Nanobody substitutions against a clostridial ribonuclease P protein

An arginine in a surface loop, lying beside a tyrosine, marked the nanobody's site on the ribonuclease P protein component from Clostridia. All structures and binding effects described here were computed, and none was measured.

Target sequence: MREKLTKLKKTQEFKRVYSNGKTVANRFIVMYYMPNGLQVNRAGYSVSKKIGKSVVRNRVKRLLHESFRLLNSNLRQGYDVVFVARGKIAEADFHTLKESIEKLLKKTPLYEEKER

Starting nanobody: EVQLVESGGRLVRTGGSLRLSCAASGLTSSNYGISWFRQAPGKEREVVADISGRRAITWHADFVKGRFTISRDNAKNTVYLQMNSLKPEDTAVYYCARVTNTRNGPKWHWGQGTQVTVSS

Structure prediction before any mutation:
Amino acid sequence: MREKLTKLKKTQEFKRVYSNGKTVANRFIVMYYMPNGLQVNRAGYSVSKKIGKSVVRNRVKRLLHESFRLLNSNLRQGYDVVFVARGKIAEADFHTLKESIEKLLKKTPLYEEKER
Amino acid sequence: EVQLVESGGRLVRTGGSLRLSCAASGLTSSNYGISWFRQAPGKEREVVADISGRRAITWHADFVKGRFTISRDNAKNTVYLQMNSLKPEDTAVYYCARVTNTRNGPKWHWGQGTQVTVSS
């Protein structure tokens, strides 16, 4: 029932999004996005050592991924999205992070309002 | 069901301008996103520009930035691609397309394409 969310893995894929994408940001994340020419959204996560030790960084990646995976079912498809963690993210719980991602998505072409 | 029909492609000289149209039918709402793609002979299809639905948020590829502008007229259910300062490398078949989520996953809906040829 739960659609997989494809991840970006190659350095080239991240660089393309950084170079060609638009950005939106808040205190937790900088979110880059651009069309990918595919039928699905793909997500990449960049969590630097400034965020914390590996346990913290892995937790942050998991929360970002799970947040976007749950939101993705209602999003317009065909975009690569890269989430770059900012320092305040280490303090966020899942609910807070998911809401902050949703607010950013509302500023992008990925967030389609449903027809009335 | 949704149908997308491109029009406006023709032969133009280098430096010329052209406006492509993507007319949508079978929709009850103008709240849908549309991408323009192009495919040159022997090359992979590539995304040129994108526009979201009601909010009309746009994106343009770097290789057309400053030259092409995507826009929409919701009263006519039409999305446009204004193409200025055309170059021979812009020669391609141009397609408009959208992805919708269905019960069976995302599905592309493509137009049939319109040929743009830019001569020296």

Numbering ran sequentially along each chain, without an antibody scheme. In the starting model, binder D50 formed a salt bridge with that arginine, R76, and a hydrogen bond with target Y79. Binder I57 lay against target T108 and P109, binder W59 against M34 and P35, and binder W108 against the G37 to Q39 loop. Each round modified the best design so far, called the reference, and was compared with it.

In round 1, W108R in CDR3 raised predicted affinity and entered the reference. Tryptophan had covered target G37, L38 and Q39, whereas arginine touched G37 and hydrogen-bonded to the L38 backbone. Its flexible donor group may have suited this exposed backbone, although hydrogen bonds to target N20, K22 and E112 were lost elsewhere.

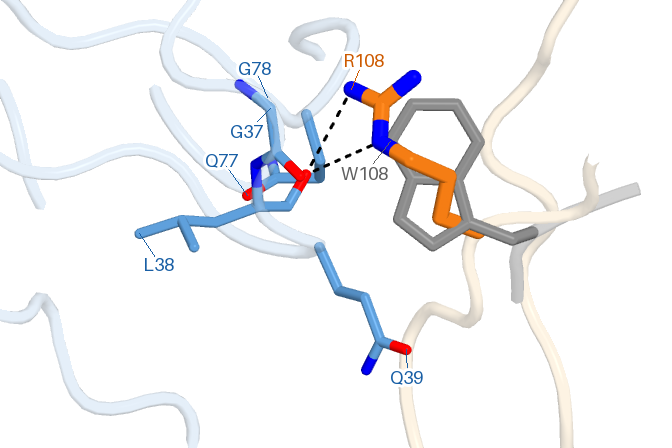
W108R near target G37, L38 and Q39, with the old side chain gray, the new one orange and target residues blue. These views use one predicted model apiece and draw its polar contacts as dashes; the text goes by what most predictions agree on, which may be fewer bonds.

Round 2 tested D50E in CDR2, which ranked far lower and was discarded. Aspartate had engaged target R76 and Y79, but glutamate yielded no reliable binding arrangement. Since the charge was unchanged, the extra methylene probably misplaced the carboxylate.

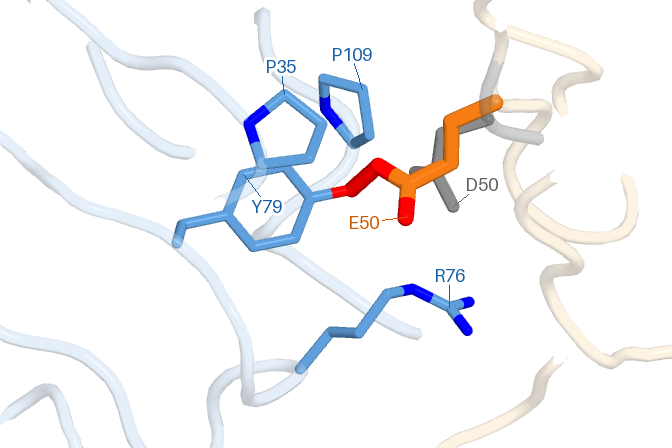
D50E with target P35, R76, Y79 and P109.

With G33Y+S35K in CDR1, round 3 saw the modelled interface deteriorate sharply. Both small residues had grazed target R76, and the variant could not be placed with confidence. Crowding or a positive charge near that arginine could have been responsible, but the substitutions were not separated.

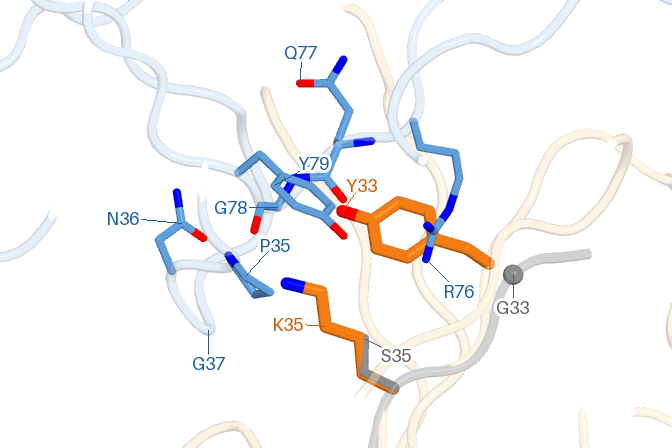
G33Y+S35K laid onto the earlier design's pose, near target R76, Q77 and Y79.

In round 4, W59V+R108M made the modelled interaction much weaker. In CDR2, valine retained target K22 and P35 but exchanged M34 for P109. Methionine met target Q39, giving up arginine's contact with G37 and its bond to L38. Either the smaller surface at 59 or the missing donor at 108 may have mattered.

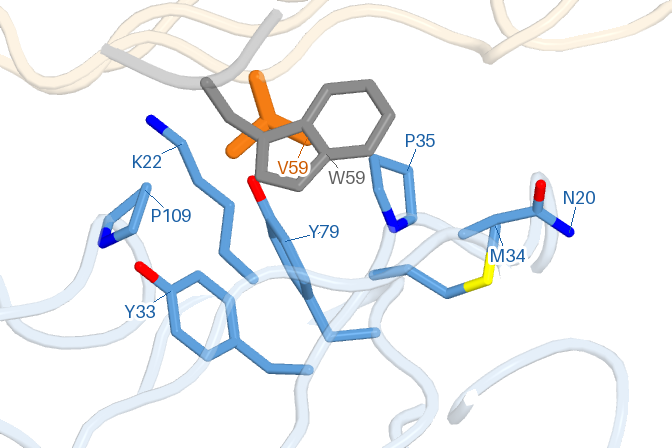
W59V among target K22, M34, P35 and P109.

I57G, in round 5, lowered predicted affinity steeply. The CDR2 isoleucine had rested on target T108 and P109, and no dependable pose emerged without it. Glycine presumably removed a nonpolar anchor and loosened the loop.

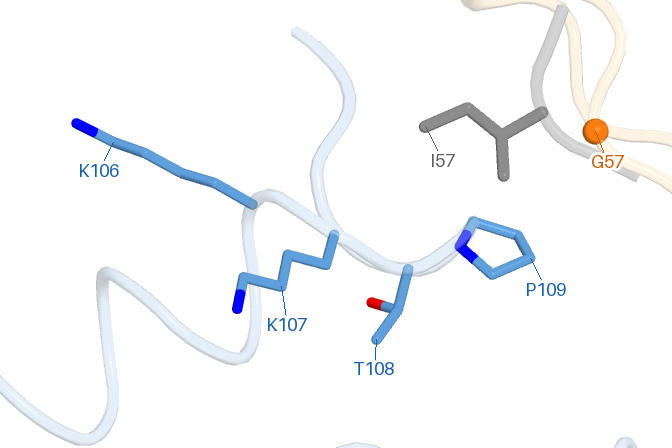
I57G beside target K106 to P109.

Round 6 combined I51V+T102A, which ranked higher and became the reference. CDR2 position 51 still only brushed target R76, and CDR3 position 102 had no persistent contact before or after. Binder R55 and W59 gained hydrogen bonds to the backbones of target Y111 and Y33, respectively, suggesting an indirect adjustment that could not be assigned to either substitution.

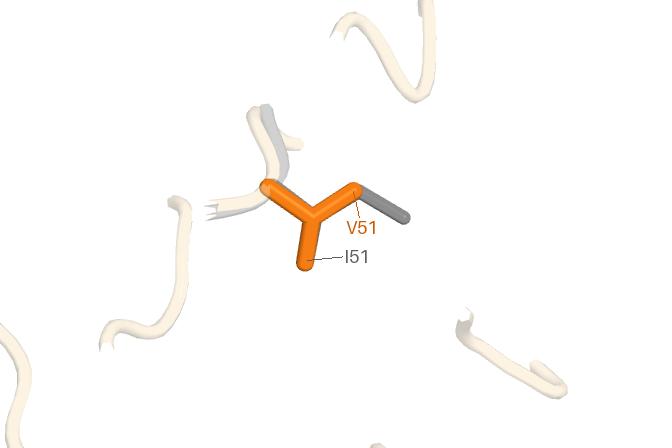
I51V, with no target residue close enough to draw.

For R54T+I57D in round 7, predicted affinity fell far below the reference. Binder R54 had skimmed target E112 to E115 while I57 covered T108 and P109, and the variant had no trustworthy placement. Losing a positive charge near glutamates or burying a carboxylate against proline could each have contributed.

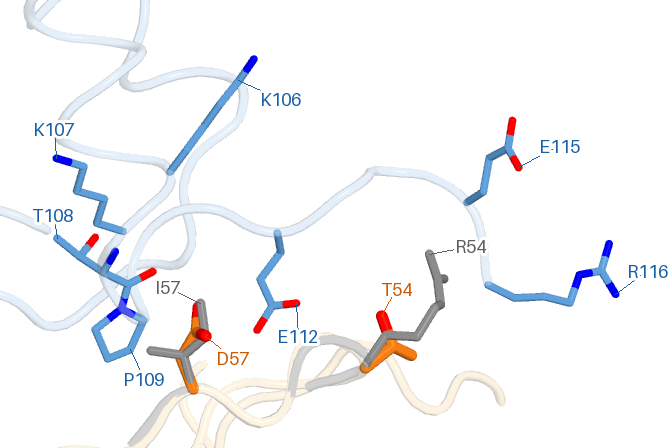
R54T+I57D laid onto the earlier design's pose, near target T108, P109, E112 and E115.

Round 8 introduced I57L, and the modelled interaction got weaker. Leucine still contacted target T108 and P109, but binder W59 lost its bond to the target Y33 backbone. Isoleucine's branching may have positioned CDR2 more precisely.

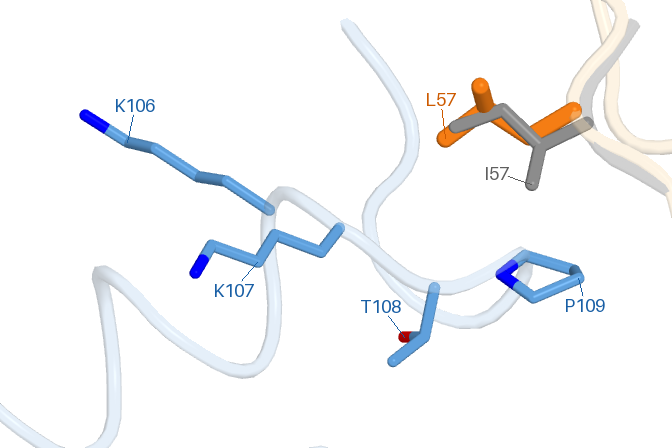
I57L against target T108 and P109.

V99A in CDR3 ranked far lower in round 9. Valine had nestled against target Q39 and Q77, whereas alanine scarcely reached Q77. Despite gains elsewhere, including binder A102 on target Q77, contacts with target Y33 and G37 were lost. Valine's bulk probably helped seat the loop.

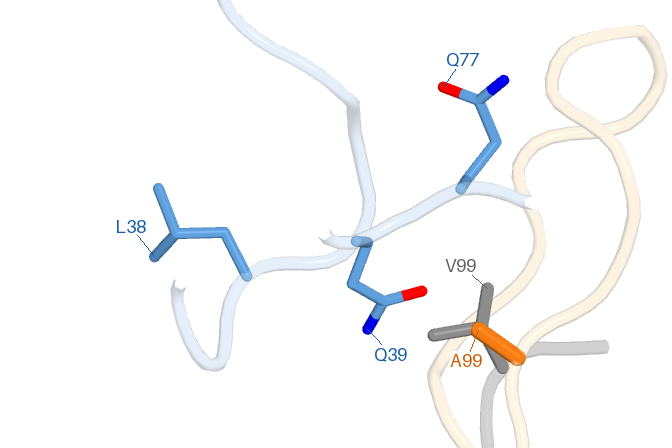
V99A with target L38, Q39 and Q77.

In round 10, I57L+P106G caused the modelled interface to deteriorate. Leucine preserved the packing on target T108 and P109, but glycine in CDR3 surrendered most of proline's contact with Q39 and Q77. Binder W59 lost its bond to target Y33, and gains such as a salt bridge from binder R54 to target E113 evidently did not compensate.

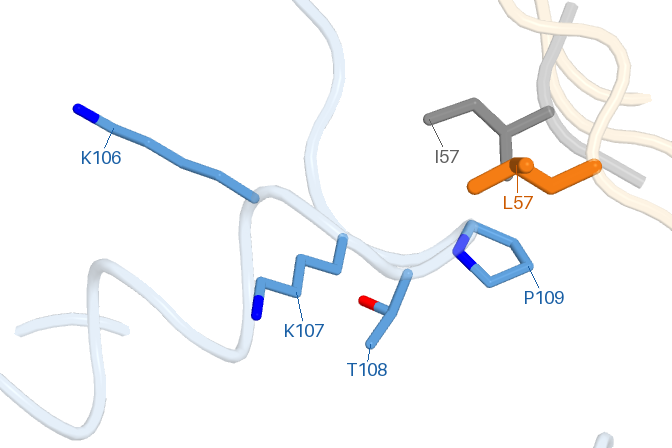
I57L near target K106, K107, T108 and P109.

Round 11 tested P106G alone, and predicted affinity fell sharply. Packing at position 106 on target Q39 and Q77 again faded, and binder W59 left target Y33. Proline likely supplied both surface and rigidity. The contacts did not explain why the penalty had been milder alongside I57L.

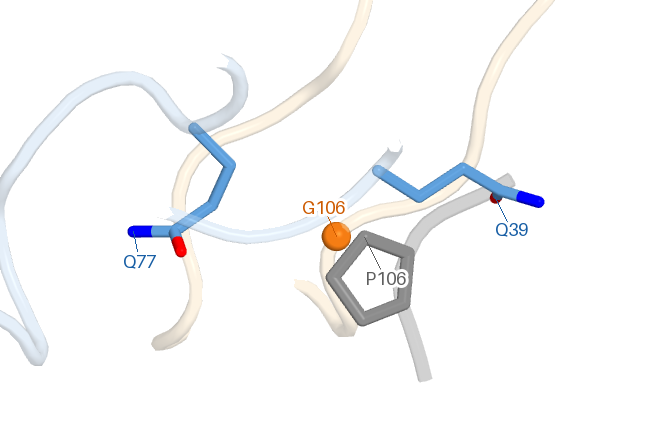
P106G beside target Q39 and Q77.

The pair A56Q+P106G ranked far lower in round 12. Position 56 in CDR2 made no lasting contact with either side chain, while glycine again only grazed target Q39 and Q77. The preceding round suggested that P106G was enough to account for the decline.

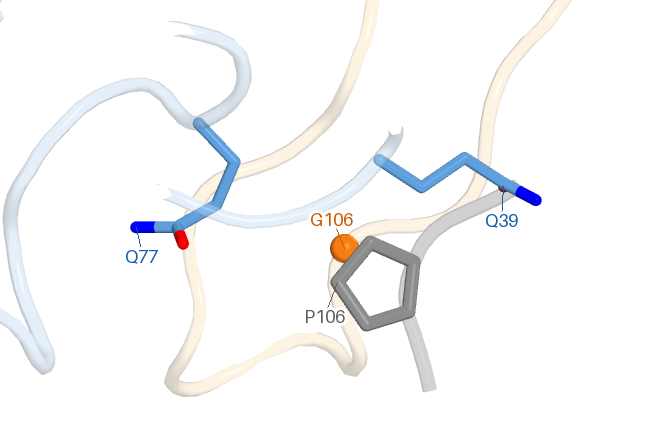
P106G with target Q39 and Q77 drawn.

In round 13, G53K+V99I left the modelled interaction much weaker. In CDR2, glycine's backbone bond to target E112 gave way to lysine packing there and bonding to the E113 backbone. Isoleucine kept target Q77 but traded Q39 for R76, while binder D50 lost its packing on target Y79. Crowding near R76 was plausible, as was strain from replacing glycine.

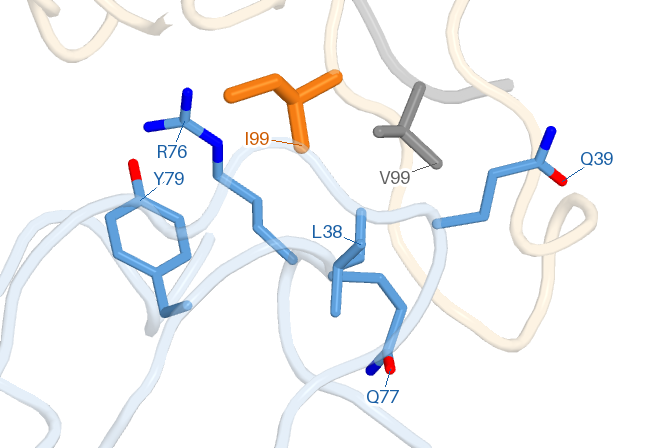
V99I among target Q39, R76, Q77 and Y79.

R108F followed in round 14, and the modelled interface deteriorated markedly. Phenylalanine lay against target L38 and Q39 but lost G37 and the hydrogen bond to the L38 backbone. Together with the tryptophan and methionine results, this suggested that the loop favored a long polar donor over hydrophobic bulk.

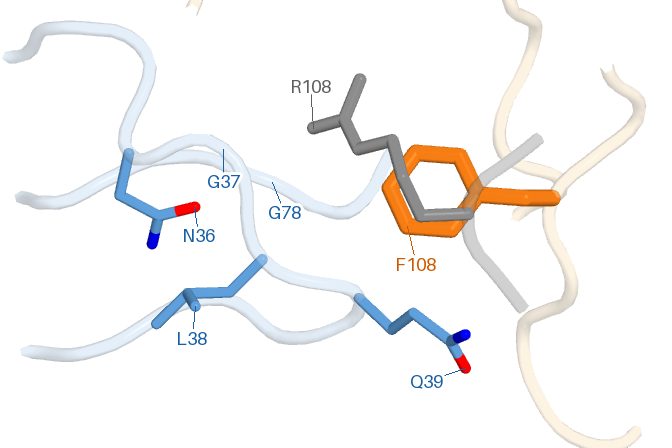
R108F along target G37, L38 and Q39.

With D50A in round 15, predicted affinity dropped steeply. Alanine could form neither the salt bridge to target R76 nor the hydrogen bond to Y79, and the model found no convincing complex.

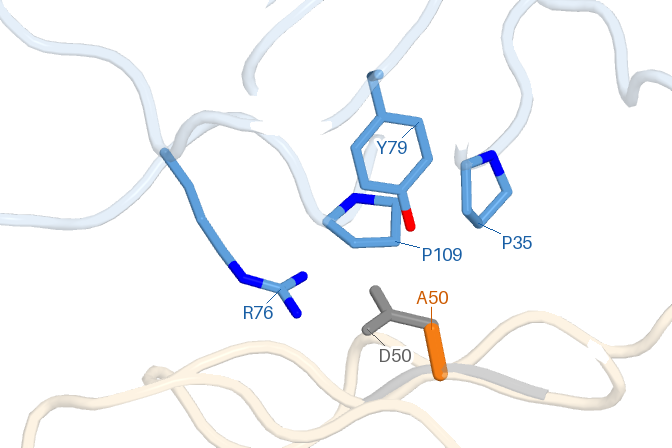
D50A laid onto the earlier design's pose, near target R76 and Y79.

D50G, in round 16, ranked far lower. The carboxylate facing target R76 and Y79 was again absent, and the pose was uncertain. Glutamate, alanine and glycine together implied that both aspartate's charge and its length mattered.

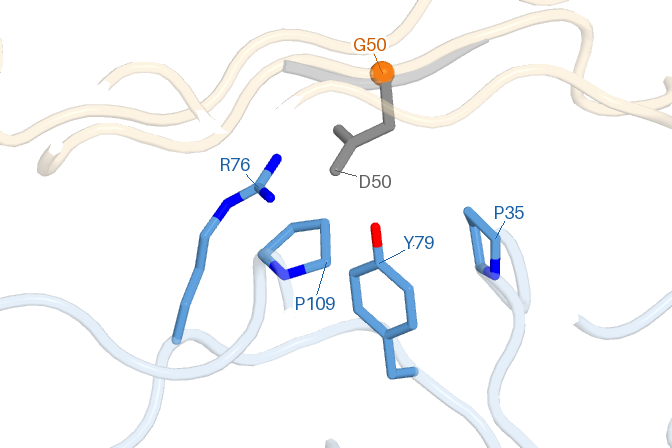
D50G laid onto the earlier design's pose, with target P35, R76, Y79 and P109.

Round 17 brought I57T, which greatly weakened the modelled interaction. Threonine kept isoleucine's branching near the backbone, yet gave no reliable pose. It was probably too small and polar to cover target T108 and P109.

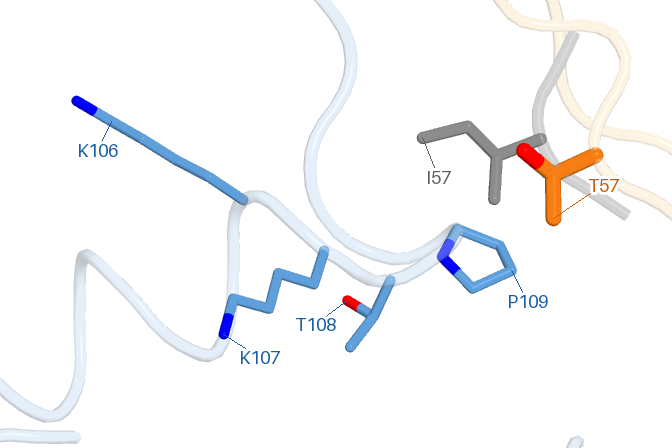
I57T facing target T108 and P109.

In round 18, A56Q alone raised predicted affinity and was carried forward. Neither alanine nor glutamine consistently touched the target, and nothing was gained or lost elsewhere, so the contacts left this improvement unexplained.

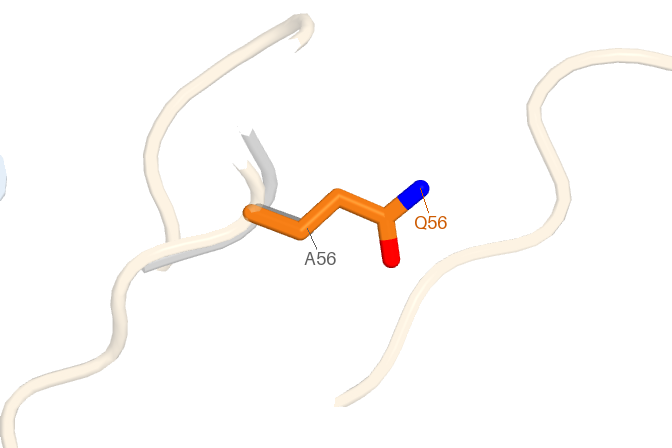
A56Q, with no target residue near enough to show.

T28Y in CDR1 ranked about the same in round 19, and the reference was retained. Threonine's glancing contact with target R116 disappeared, while binder R54 gained packing on target E115. Position 28 appeared peripheral.

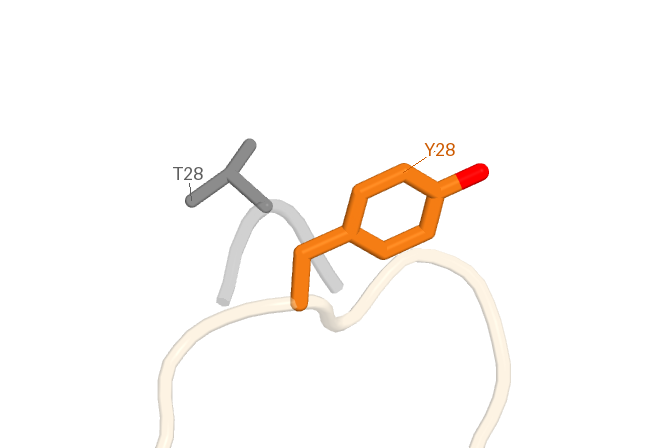
T28Y, with the old binder laid onto the new pose and no target residue close enough to draw.

The best design carried I51V+A56Q+T102A+W108R. It ranked far higher than the starting nanobody, and its interface was predicted with confidence.

Final nanobody: EVQLVESGGRLVRTGGSLRLSCAASGLTSSNYGISWFRQAPGKEREVVADVSGRRQITWHADFVKGRFTISRDNAKNTVYLQMNSLKPEDTAVYYCARVTNARNGPKRHWGQGTQVTVSS

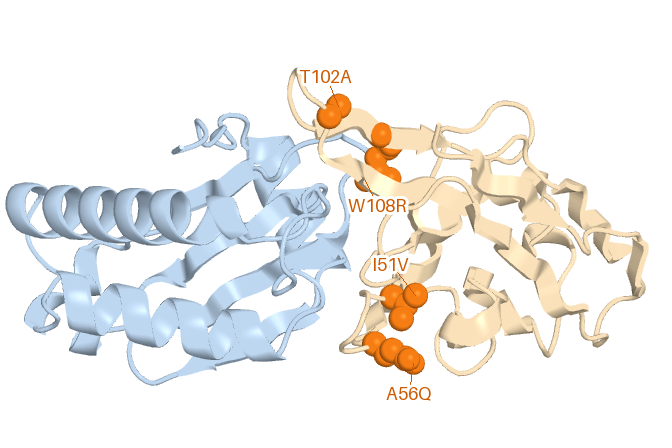
The final complex, with the target pale blue, the binder pale orange and side chains differing from the start as orange spheres.

Overall, the predictions favored a binder with aspartate at 50 for target R76 and Y79, and isoleucine at 57 for target T108 and P109. In CDR3, they favored compact valine at 99 and proline at 106 against target Q39 and Q77, with arginine at 108 bonding to the backbone of target G37 and L38. Binder W59 spanned target K22 and Y33 to P35, though it was never substituted alone. Salt bridges from binder D62 to target K22 and from binder R98 to target E115 appeared in the final model but were untested. The changes to avoid were a different length or charge at 50, a smaller, polar or differently branched residue at 57, trimming 99 or 106, and hydrophobic side chains at 108.